User: The target is UPF0235 protein QGN29_02505 from Temperatibacter marinus: MAISLLDDYISVAIKAYPASKINRVMKPIVNDAGESYIHVYTTKAAEKGKANKAIINLLSEEWGLPKNSIHVARGEASRFKMIKITSHINERFALLQNWVKENN

The starting design is a 73-residue minibinder: MSRRERIRRRLERLRRAREAGSEDYEYAFVALAYAMEEDPELQGLADRAWDQYDRGELLSEDIEREIEEVLRR

Here is the predicted structure of the unmutated complex.
């Protein structure tokens, strides 16, 4: 699943699209293979952490979470990234589950 | 199908993508790594696999053998 609650953190699977024409965060769609990713489009280039910083800013804005609670834990140089959220995880997991269910 | 059977199928998908030199390798790796992360006995191996991936390395045969050993339990 794109959003998983683990013991000490929330794990979020994303696919990044750097150097896009727009900034956009899309809700996950499960493909035929059962894979699910949140798709994040940023106008920032892929190099030197620019895209990663832009992704954190976009997710912070989309979810209403502080930037410092959102970390790129894996895939820093990859279009596939694991996002880690490490505080208030039960409350924030419920918030993210509601976000997935929202229209739009 | 069981969680462990899903992991085994994703490992086989990874092997095929690696042998073919396919751009599908990245998708196959990520799918495997996420499935492993959800299994408590495989989380440490998932961390090691992500470390190799972040360095631009292919999944090592040693990690593959360790995955299979856990799956046999």
């Amino acid at each position: 699943m794109a959003i998983s609650l683990l013991d000490d953190y929330i794990s979020v699977a994303i696919k990044a699209y750097p150097a896009s024409k727009i900034n956009r965060v899309m809700k996950p769609i499960v493909n035929d293979a059962g894979e699910s990713y949140i798709h994040v489009y940023t106008t920032k280039a892929a190099e030197k952490g620019k895209a990663n910083k832009a992704i954190i800013n976009l997710l912070s804005e989309e979810w209403g979470l502080p930037k410092n609670s959102i970390h790129v834990a894996r895939g820093e140089a990859s279009r596939f990234k694991m996002i880690k959220i490490t505080s208030h995880i039960n409350e924030r997991f419920a918030l993210l589950q509601n976000w997935v269910k929202e229209n739009n | 199908m069981s969680r462990r059977e899903r992991i085994r199928r994703r490992l086989e998908r990874l092997r095929r993508a690696r042998e073919a030199g396919s751009e599908d390798y990245e998708y196959a790796f990520v799918a495997l790594a996420y499935a492993m992360e959800e299994d408590p006995e495989l989380q440490g191996l998932a961390d090691r696999a992500w470390d190799q991936y972040d360095r631009g390395e292919l999944l090592s045969e040693d990690i593959e053998r360790e995955i299979e050993e856990v799956l046999r339990r």

Where do they meet?

Model: Mainly the binder's second and third helices lie against the target's strands and nearby loops. The target offers Tyr37, Phe80 and Met82 for packing, alongside charged Lys15, Glu35 and Arg74. All structures and outcomes here are computed predictions, not measurements.

User: Binder Tyr27 hydrogen-bonds to target Lys15 and packs against Phe80, while binder Glu37 and Tyr53 hydrogen-bond to target Tyr9 and Ser78. Does Y27F+E37D+Y53F make the binder stickier?

Model: No, it is predicted to be less sticky, with no reliable placement on the target. Losing two hydroxyls and shortening an acid could disrupt all three bonds, but their effects can't be separated.

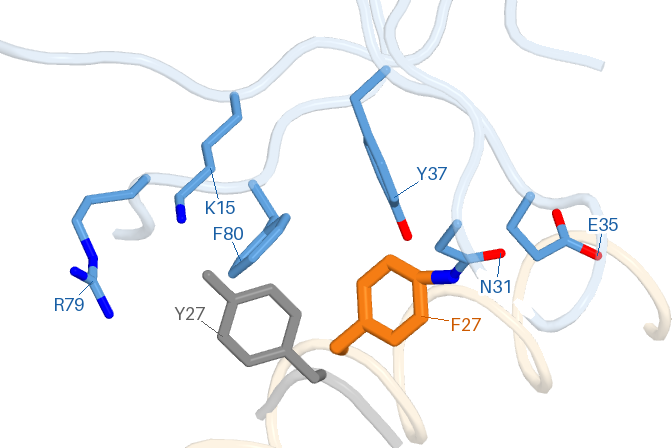
Y27F near target Lys15, Tyr37 and Phe80, with the old side chain gray, the new one orange and target residues blue. Here and below, any dashes link polar atoms that lie close in one sampled model; the text counts only contacts that most of the models share.

User: Binder Ala31 rests against target Glu35. Does A31M bind less well than the starting design?

Model: Yes, less well in the prediction, and its position is uncertain. This spot on the second helix probably has too little room for methionine.

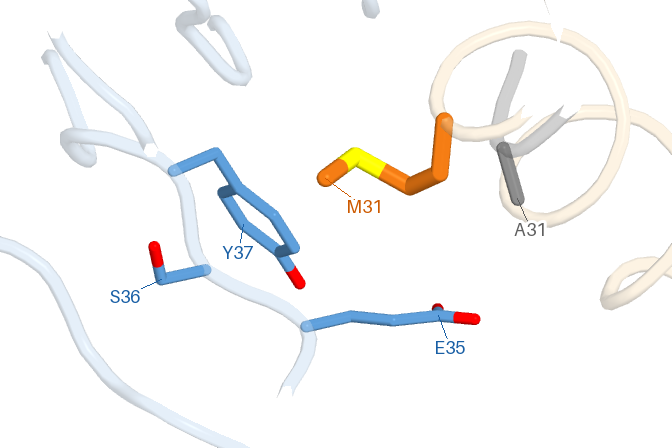
A31M beside target Glu35, Ser36 and Tyr37.

User: Binder Trp50, on the third helix, lies against target Arg74. Does W50N improve or worsen binding?

Model: It worsens predicted binding, leaving no convincing complex. A broad aromatic ring suits arginine's flat, charged end, and small, polar asparagine likely can't supply that surface.

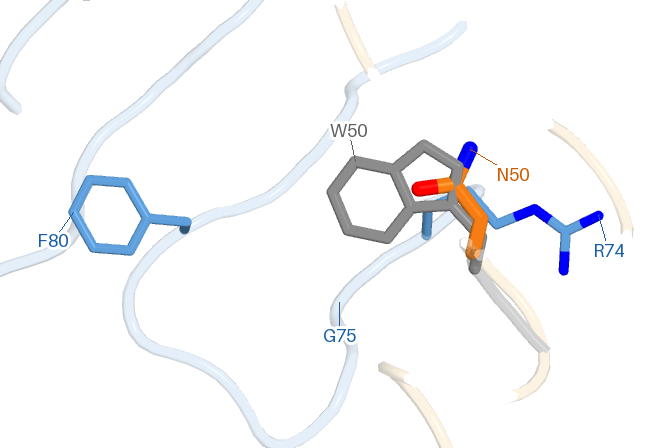
W50N, overlaid on the earlier pose, near target Arg74 and Phe80.

User: Binder Glu37 hydrogen-bonds to target Tyr9. Does E37W bind more tightly?

Model: No, predicted binding is essentially unchanged. The tryptophan packs against target Arg74 and Met82, and binder Trp50 gains contact with target Phe80. New packing may just offset the lost bond. The starting design stays.

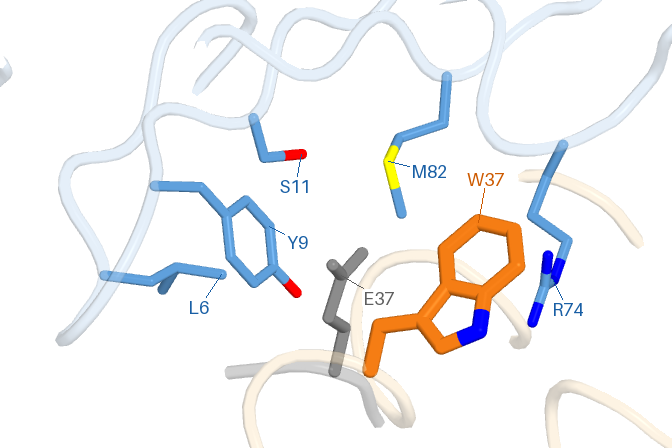
E37W among target Tyr9, Arg74 and Met82.

User: Binder Asp54 hydrogen-bonds to the backbone of target Gly75. What does D54Y do to binding?

Model: Decline, as predicted. No dependable pose emerges. A short acid probably suits this loop next to positive Arg74 better than a bulky, neutral ring.

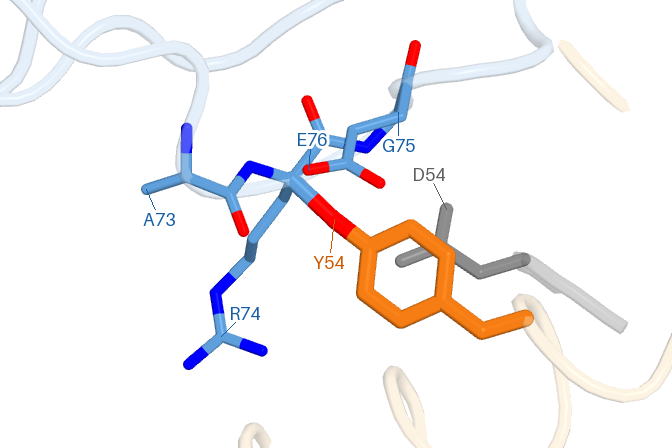
D54Y beside target Arg74, Gly75 and Glu76.

User: Binder Glu26 contacts target Ser78, Arg79 and Phe80. Binder Tyr34 packs against target Ala13, Tyr37 and Met82, and binder Glu38 grazes target Met1 and Ser4. Does E26M+Y34E+E38R make it stickier?

Model: No, it is modelled as less sticky, without a settled pose. Losing the salt bridge to target Arg79 or putting charge on a nonpolar patch could each contribute.

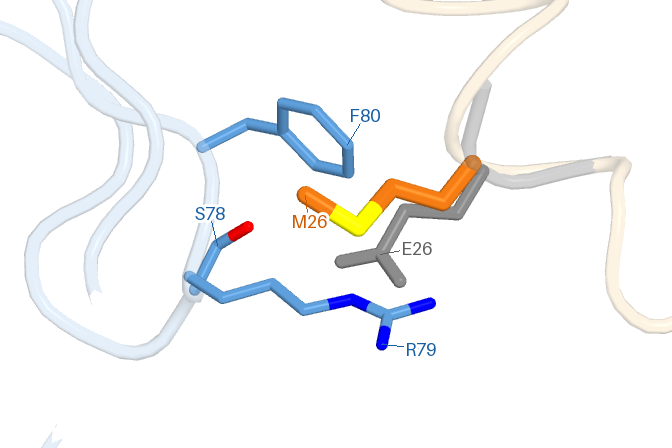
E26M, overlaid on the earlier pose, near target Ser78, Arg79 and Phe80.

User: Binder Arg10, on the first helix, brushes target Ala33 through Glu35, while binder Trp50 and Asp54 meet target Arg74 and Gly75. Does R10T+W50E+D54Q bind less well?

Model: Yes, weaker binding is predicted, and the placement is unreliable. Losing the tryptophan may be enough, as W50N suggests, though the other replacements could matter.

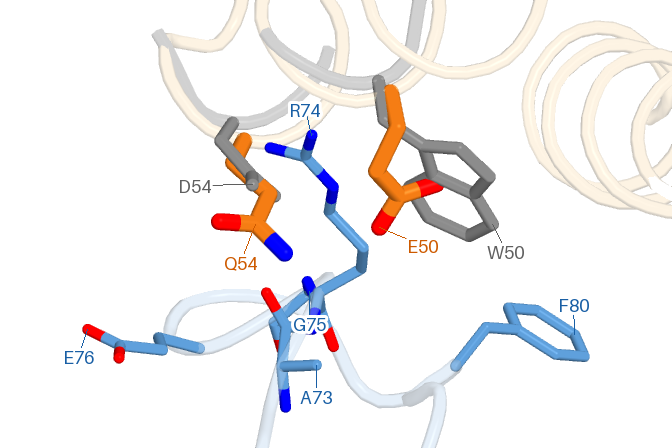
W50E and D54Q, overlaid on the earlier pose, near target Arg74 and Gly75.

User: Besides packing on target Ala13, Tyr37 and Met82, binder Tyr34 hydrogen-bonds to the target's Lys81 backbone. Does Y34M improve or worsen binding?

Model: It improves predicted binding greatly, making this the best design so far. Met34 packs against target Ser11, Val12, Ala13 and Met82. Binder Glu23 gains a salt bridge to target Lys15 and packing on Phe80, and binder Tyr27 gains a backbone hydrogen bond with target Tyr37, although binder Glu26 loses its bridge to target Arg79. The patch likely prefers a side chain without a polar tip, which may let the helix settle differently.

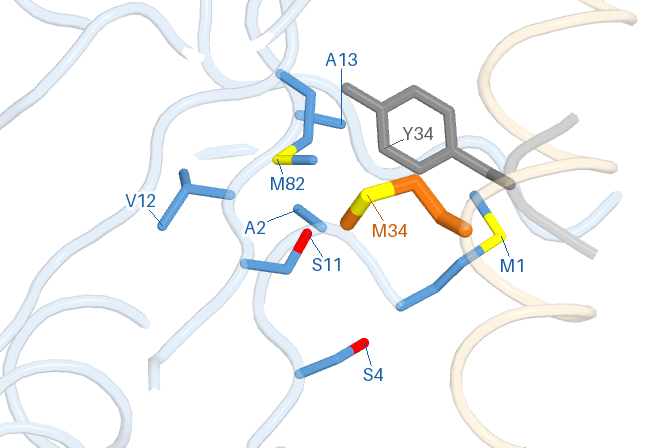
Y34M against target Ser11, Val12, Ala13 and Met82.

User: Binder Met34 now covers that patch, binder Asp47 forms a salt bridge with target Arg74, and binder Trp50 touches target Arg74 and Met82. Does M34A+D47W+W50E bind more tightly than the Y34M design?

Model: No, predicted binding is much weaker, with no credible pose. Two large packing groups and a salt bridge go at once, so the blame can't be assigned.

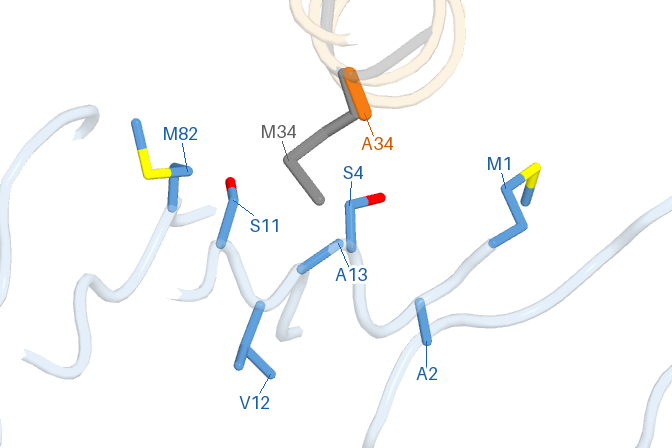
M34A, overlaid on the earlier pose, near target Ser11, Ala13 and Met82.

User: Binder Glu38 hydrogen-bonds to target Ser4, binder Trp50 packs on target Arg74 and Met82, and binder Val70, on the fourth helix, has no lasting target contact. What does E38A+W50F+V70L do?

Model: Decline, predicted to be steep. The pose becomes uncertain. The smaller ring, the lost hydrogen bond or altered packing within the binder could be responsible.

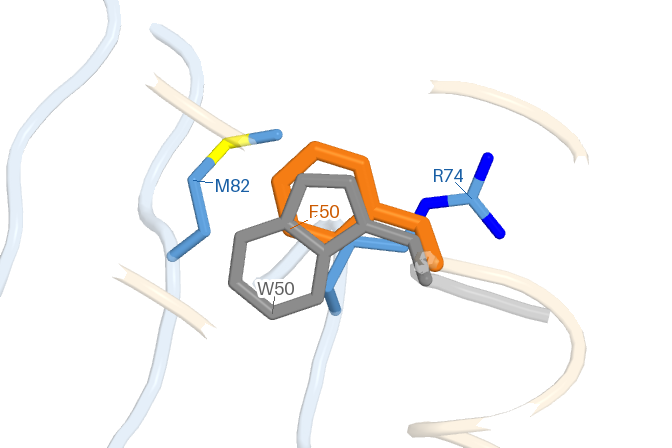
W50F beside target Arg74 and Met82.

User: Binder Glu26 packs on target Phe80, and binder Tyr27 on target Glu35, Tyr37 and Phe80. Binder Tyr53 rests on target Gly75 and Ser78, hydrogen-bonding to Ser78 and the Phe80 backbone. Does E26D+Y27S+Y53F make it stickier?

Model: Yes, it is predicted to be stickier, and becomes the best design so far, keeping Met34. Asp26 adds a hydrogen bond to target Ser78. Ser27 hydrogen-bonds to target Asn31 and Glu35 while still touching Tyr37 and Phe80. Phe53 keeps the packing but loses the hydrogen bonds. Shorter polar side chains may reach these partners more neatly, though no single replacement can take the credit.

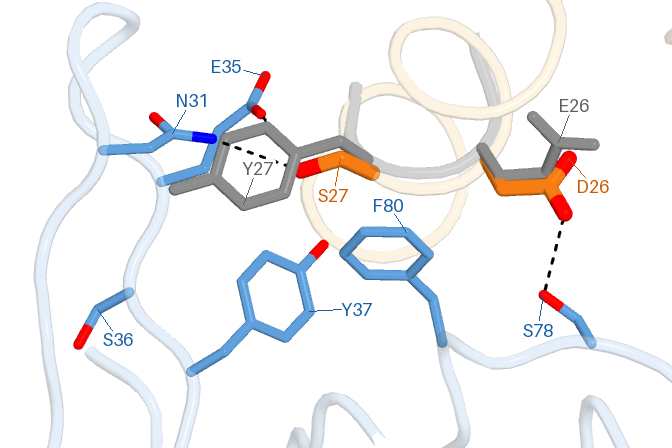
Y27S and E26D near target Asn31, Glu35, Ser78 and Phe80.

User: Binder Glu37 now only skims target Leu6, Tyr9, Ser11 and Met82. Binder Asp51 pairs with target Arg74, and binder Phe53 rests on target Gly75 and Ser78. Does E37F+D51Q+F53S bind less well than the best design so far?

Model: Yes, far less well in the prediction. Phe37 reaches target Met82, but Gln51 and Ser53 hold no stable contact. Binder Asp54 also loses its salt bridge to target Arg74, and binder Asp26 its bond to target Ser78. The grip on this side of the site appears to loosen.

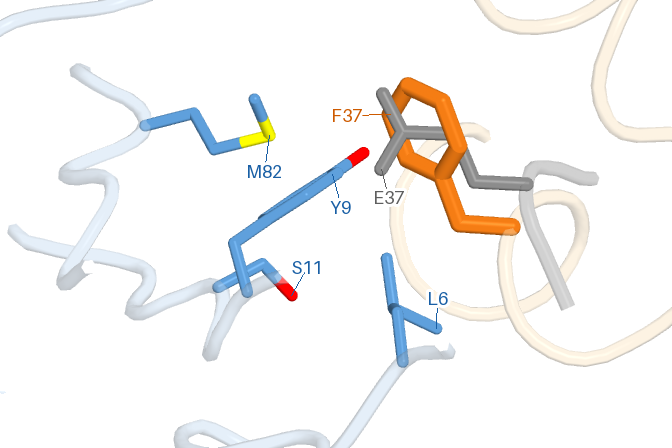
E37F near target Leu6, Tyr9, Ser11 and Met82.

User: Binder Ala28 lightly contacts target Glu35, binder Val30 packs on target Tyr37 and Phe80, and binder Asp54 engages target Arg74 and Gly75. Does A28L+V30M+D54N improve or worsen binding?

Model: It sharply worsens predicted binding, and no pose is trustworthy. Larger side chains may crowd the second helix, while neutral asparagine can't form the salt bridge.

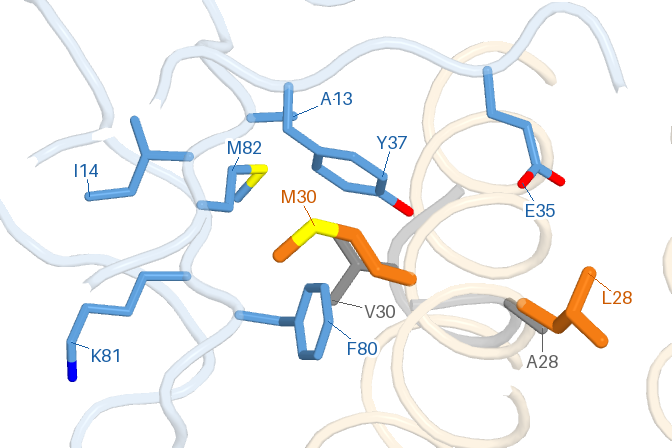
V30M and A28L near target Glu35, Tyr37 and Phe80.

User: Binder Ser27 hydrogen-bonds to target Asn31 and Glu35, binder Glu37 skims the area around target Leu6, and binder Asp47 pairs with target Arg74. Does S27F+E37L+D47Q bind more tightly?

Model: No, it is expected to bind much more weakly. Phe27 packs on target Glu35, Tyr37 and Phe80 but loses serine's side-chain bonds. Leu37 touches target Leu6, and Gln47 has only a hydrogen bond to target Arg74. Binder Arg10 and Arg13 gain packing on target Glu35, yet added packing seems not to repay the polar losses.

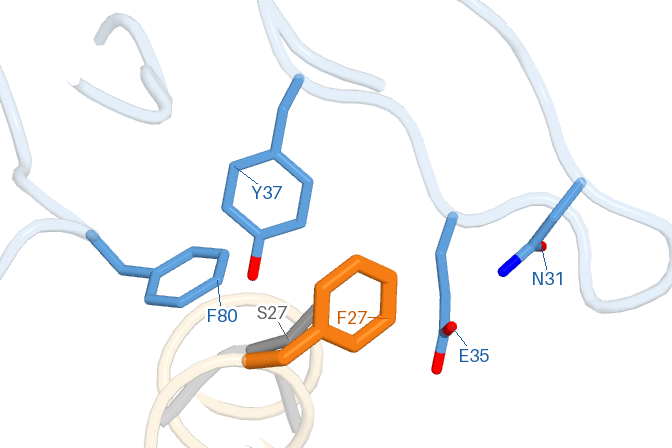
S27F among target Asn31, Glu35, Tyr37 and Phe80.

User: Binder Met34 packs on target Ser11, Val12, Ala13 and Met82. What change in binding does M34F bring?

Model: None to speak of, as modelled. Phenylalanine touches the same residues, and Met34 stays. Since a ring fits, tyrosine's drawback may have been its hydroxyl, although the binder has changed elsewhere since then.

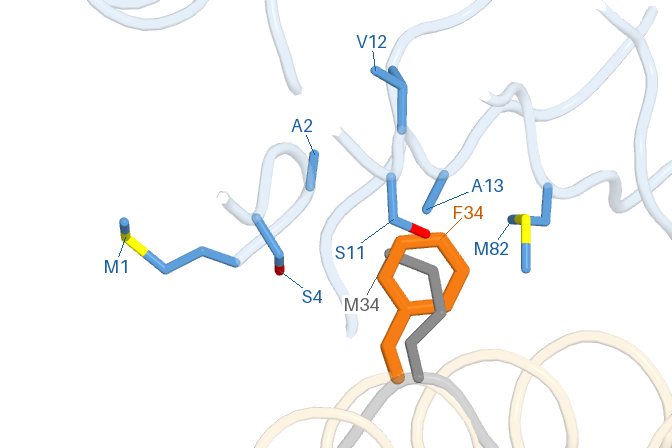
M34F against target Ser11, Val12, Ala13 and Met82.

User: At that same patch, does M34P make the binder stickier?

Model: No, it is predicted to be far less sticky, with no clear docking position. Proline has little reach and lacks the backbone hydrogen a helix needs, so it probably harms both packing and shape.

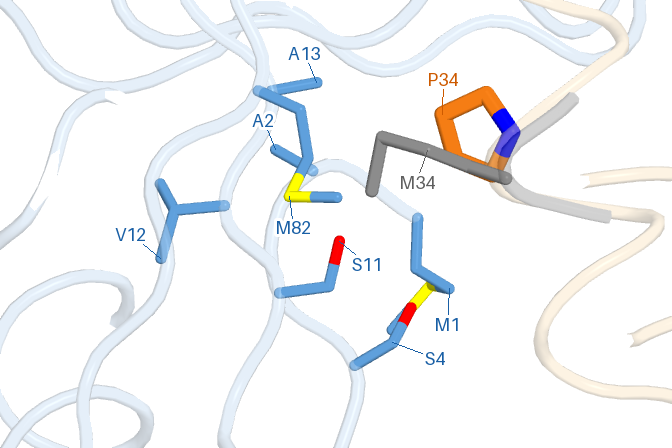
M34P near target Ser11, Ala13 and Met82.

User: Binder Asp47 forms a salt bridge with target Arg74. Does D47E bind less well?

Model: No, about as well in the prediction. Glutamate keeps the bridge, and binder Glu37 picks up contact with target Leu6. Either length of acid seems to serve, and Asp47 stays.

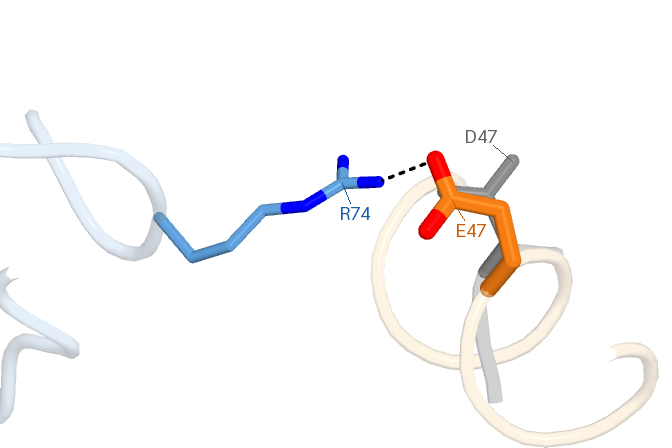
D47E beside target Arg74.

User: Binder Ser27 bonds to target Asn31 and Glu35, binder Val30 packs on target Tyr37 and Phe80, and binder Met34 covers the patch at target Ala13. Does S27I+V30Q+M34L improve or worsen binding?

Model: It worsens predicted binding greatly, leaving the pose in doubt. Isoleucine removes a hydroxyl, and glutamine puts a polar group against aromatic rings. Either could matter, so leucine's own effect is unknown.

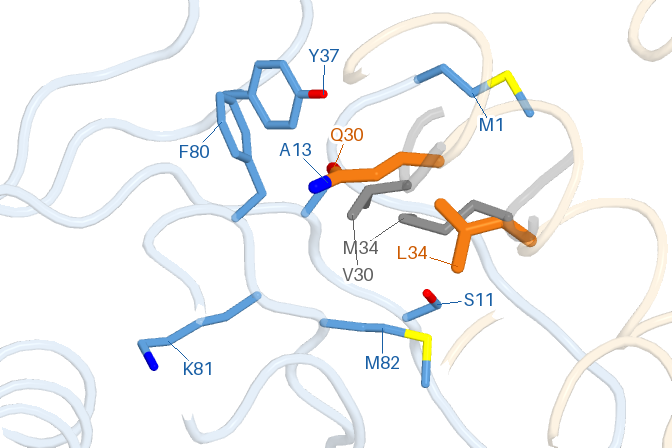
M34L and V30Q near target Ala13, Tyr37, Phe80 and Met82.

User: Which design is best overall, and what does this target want?

Model: The best carries E26D+Y27S+Y34M+Y53F. It is predicted to bind far better than the start, with a confidently modelled interface: MSRRERIRRRLERLRRAREAGSEDYDSAFVALAMAMEEDPELQGLADRAWDQFDRGELLSEDIEREIEEVLRR

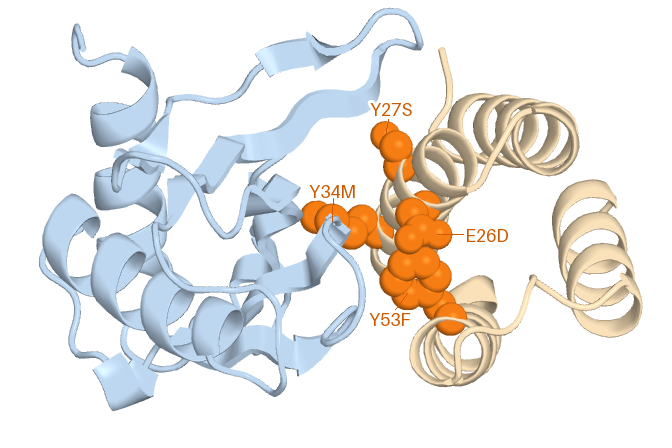
The final complex, with the target pale blue, the binder pale orange and side chains that differ from the start as orange spheres.

On the second helix, the predictions favor methionine or phenylalanine at binder position 34, against target Ser11, Val12, Ala13 and Met82, and a small alanine at 31. Binder Val30 packs on target Tyr37 and Phe80. Around that core, binder Asp26 and Ser27, favored as a set with Phe53, supply hydrogen bonds, while binder Arg13 and Glu23 pair with target Glu35 and Lys15.

On the third helix, they favor surrounding target Arg74 with binder Trp50 and acids at 47, 51 and 54, with Phe53 against the neighboring loop. Either acid works at 47, though the one at 51 is never tested alone.

They argue against tyrosine or proline at binder position 34, bulk at 31 or 54, and a small polar residue at 50. Combinations that strip acids from around target Arg74 also fare poorly, and extra bulk at binder position 37 brings no predicted gain.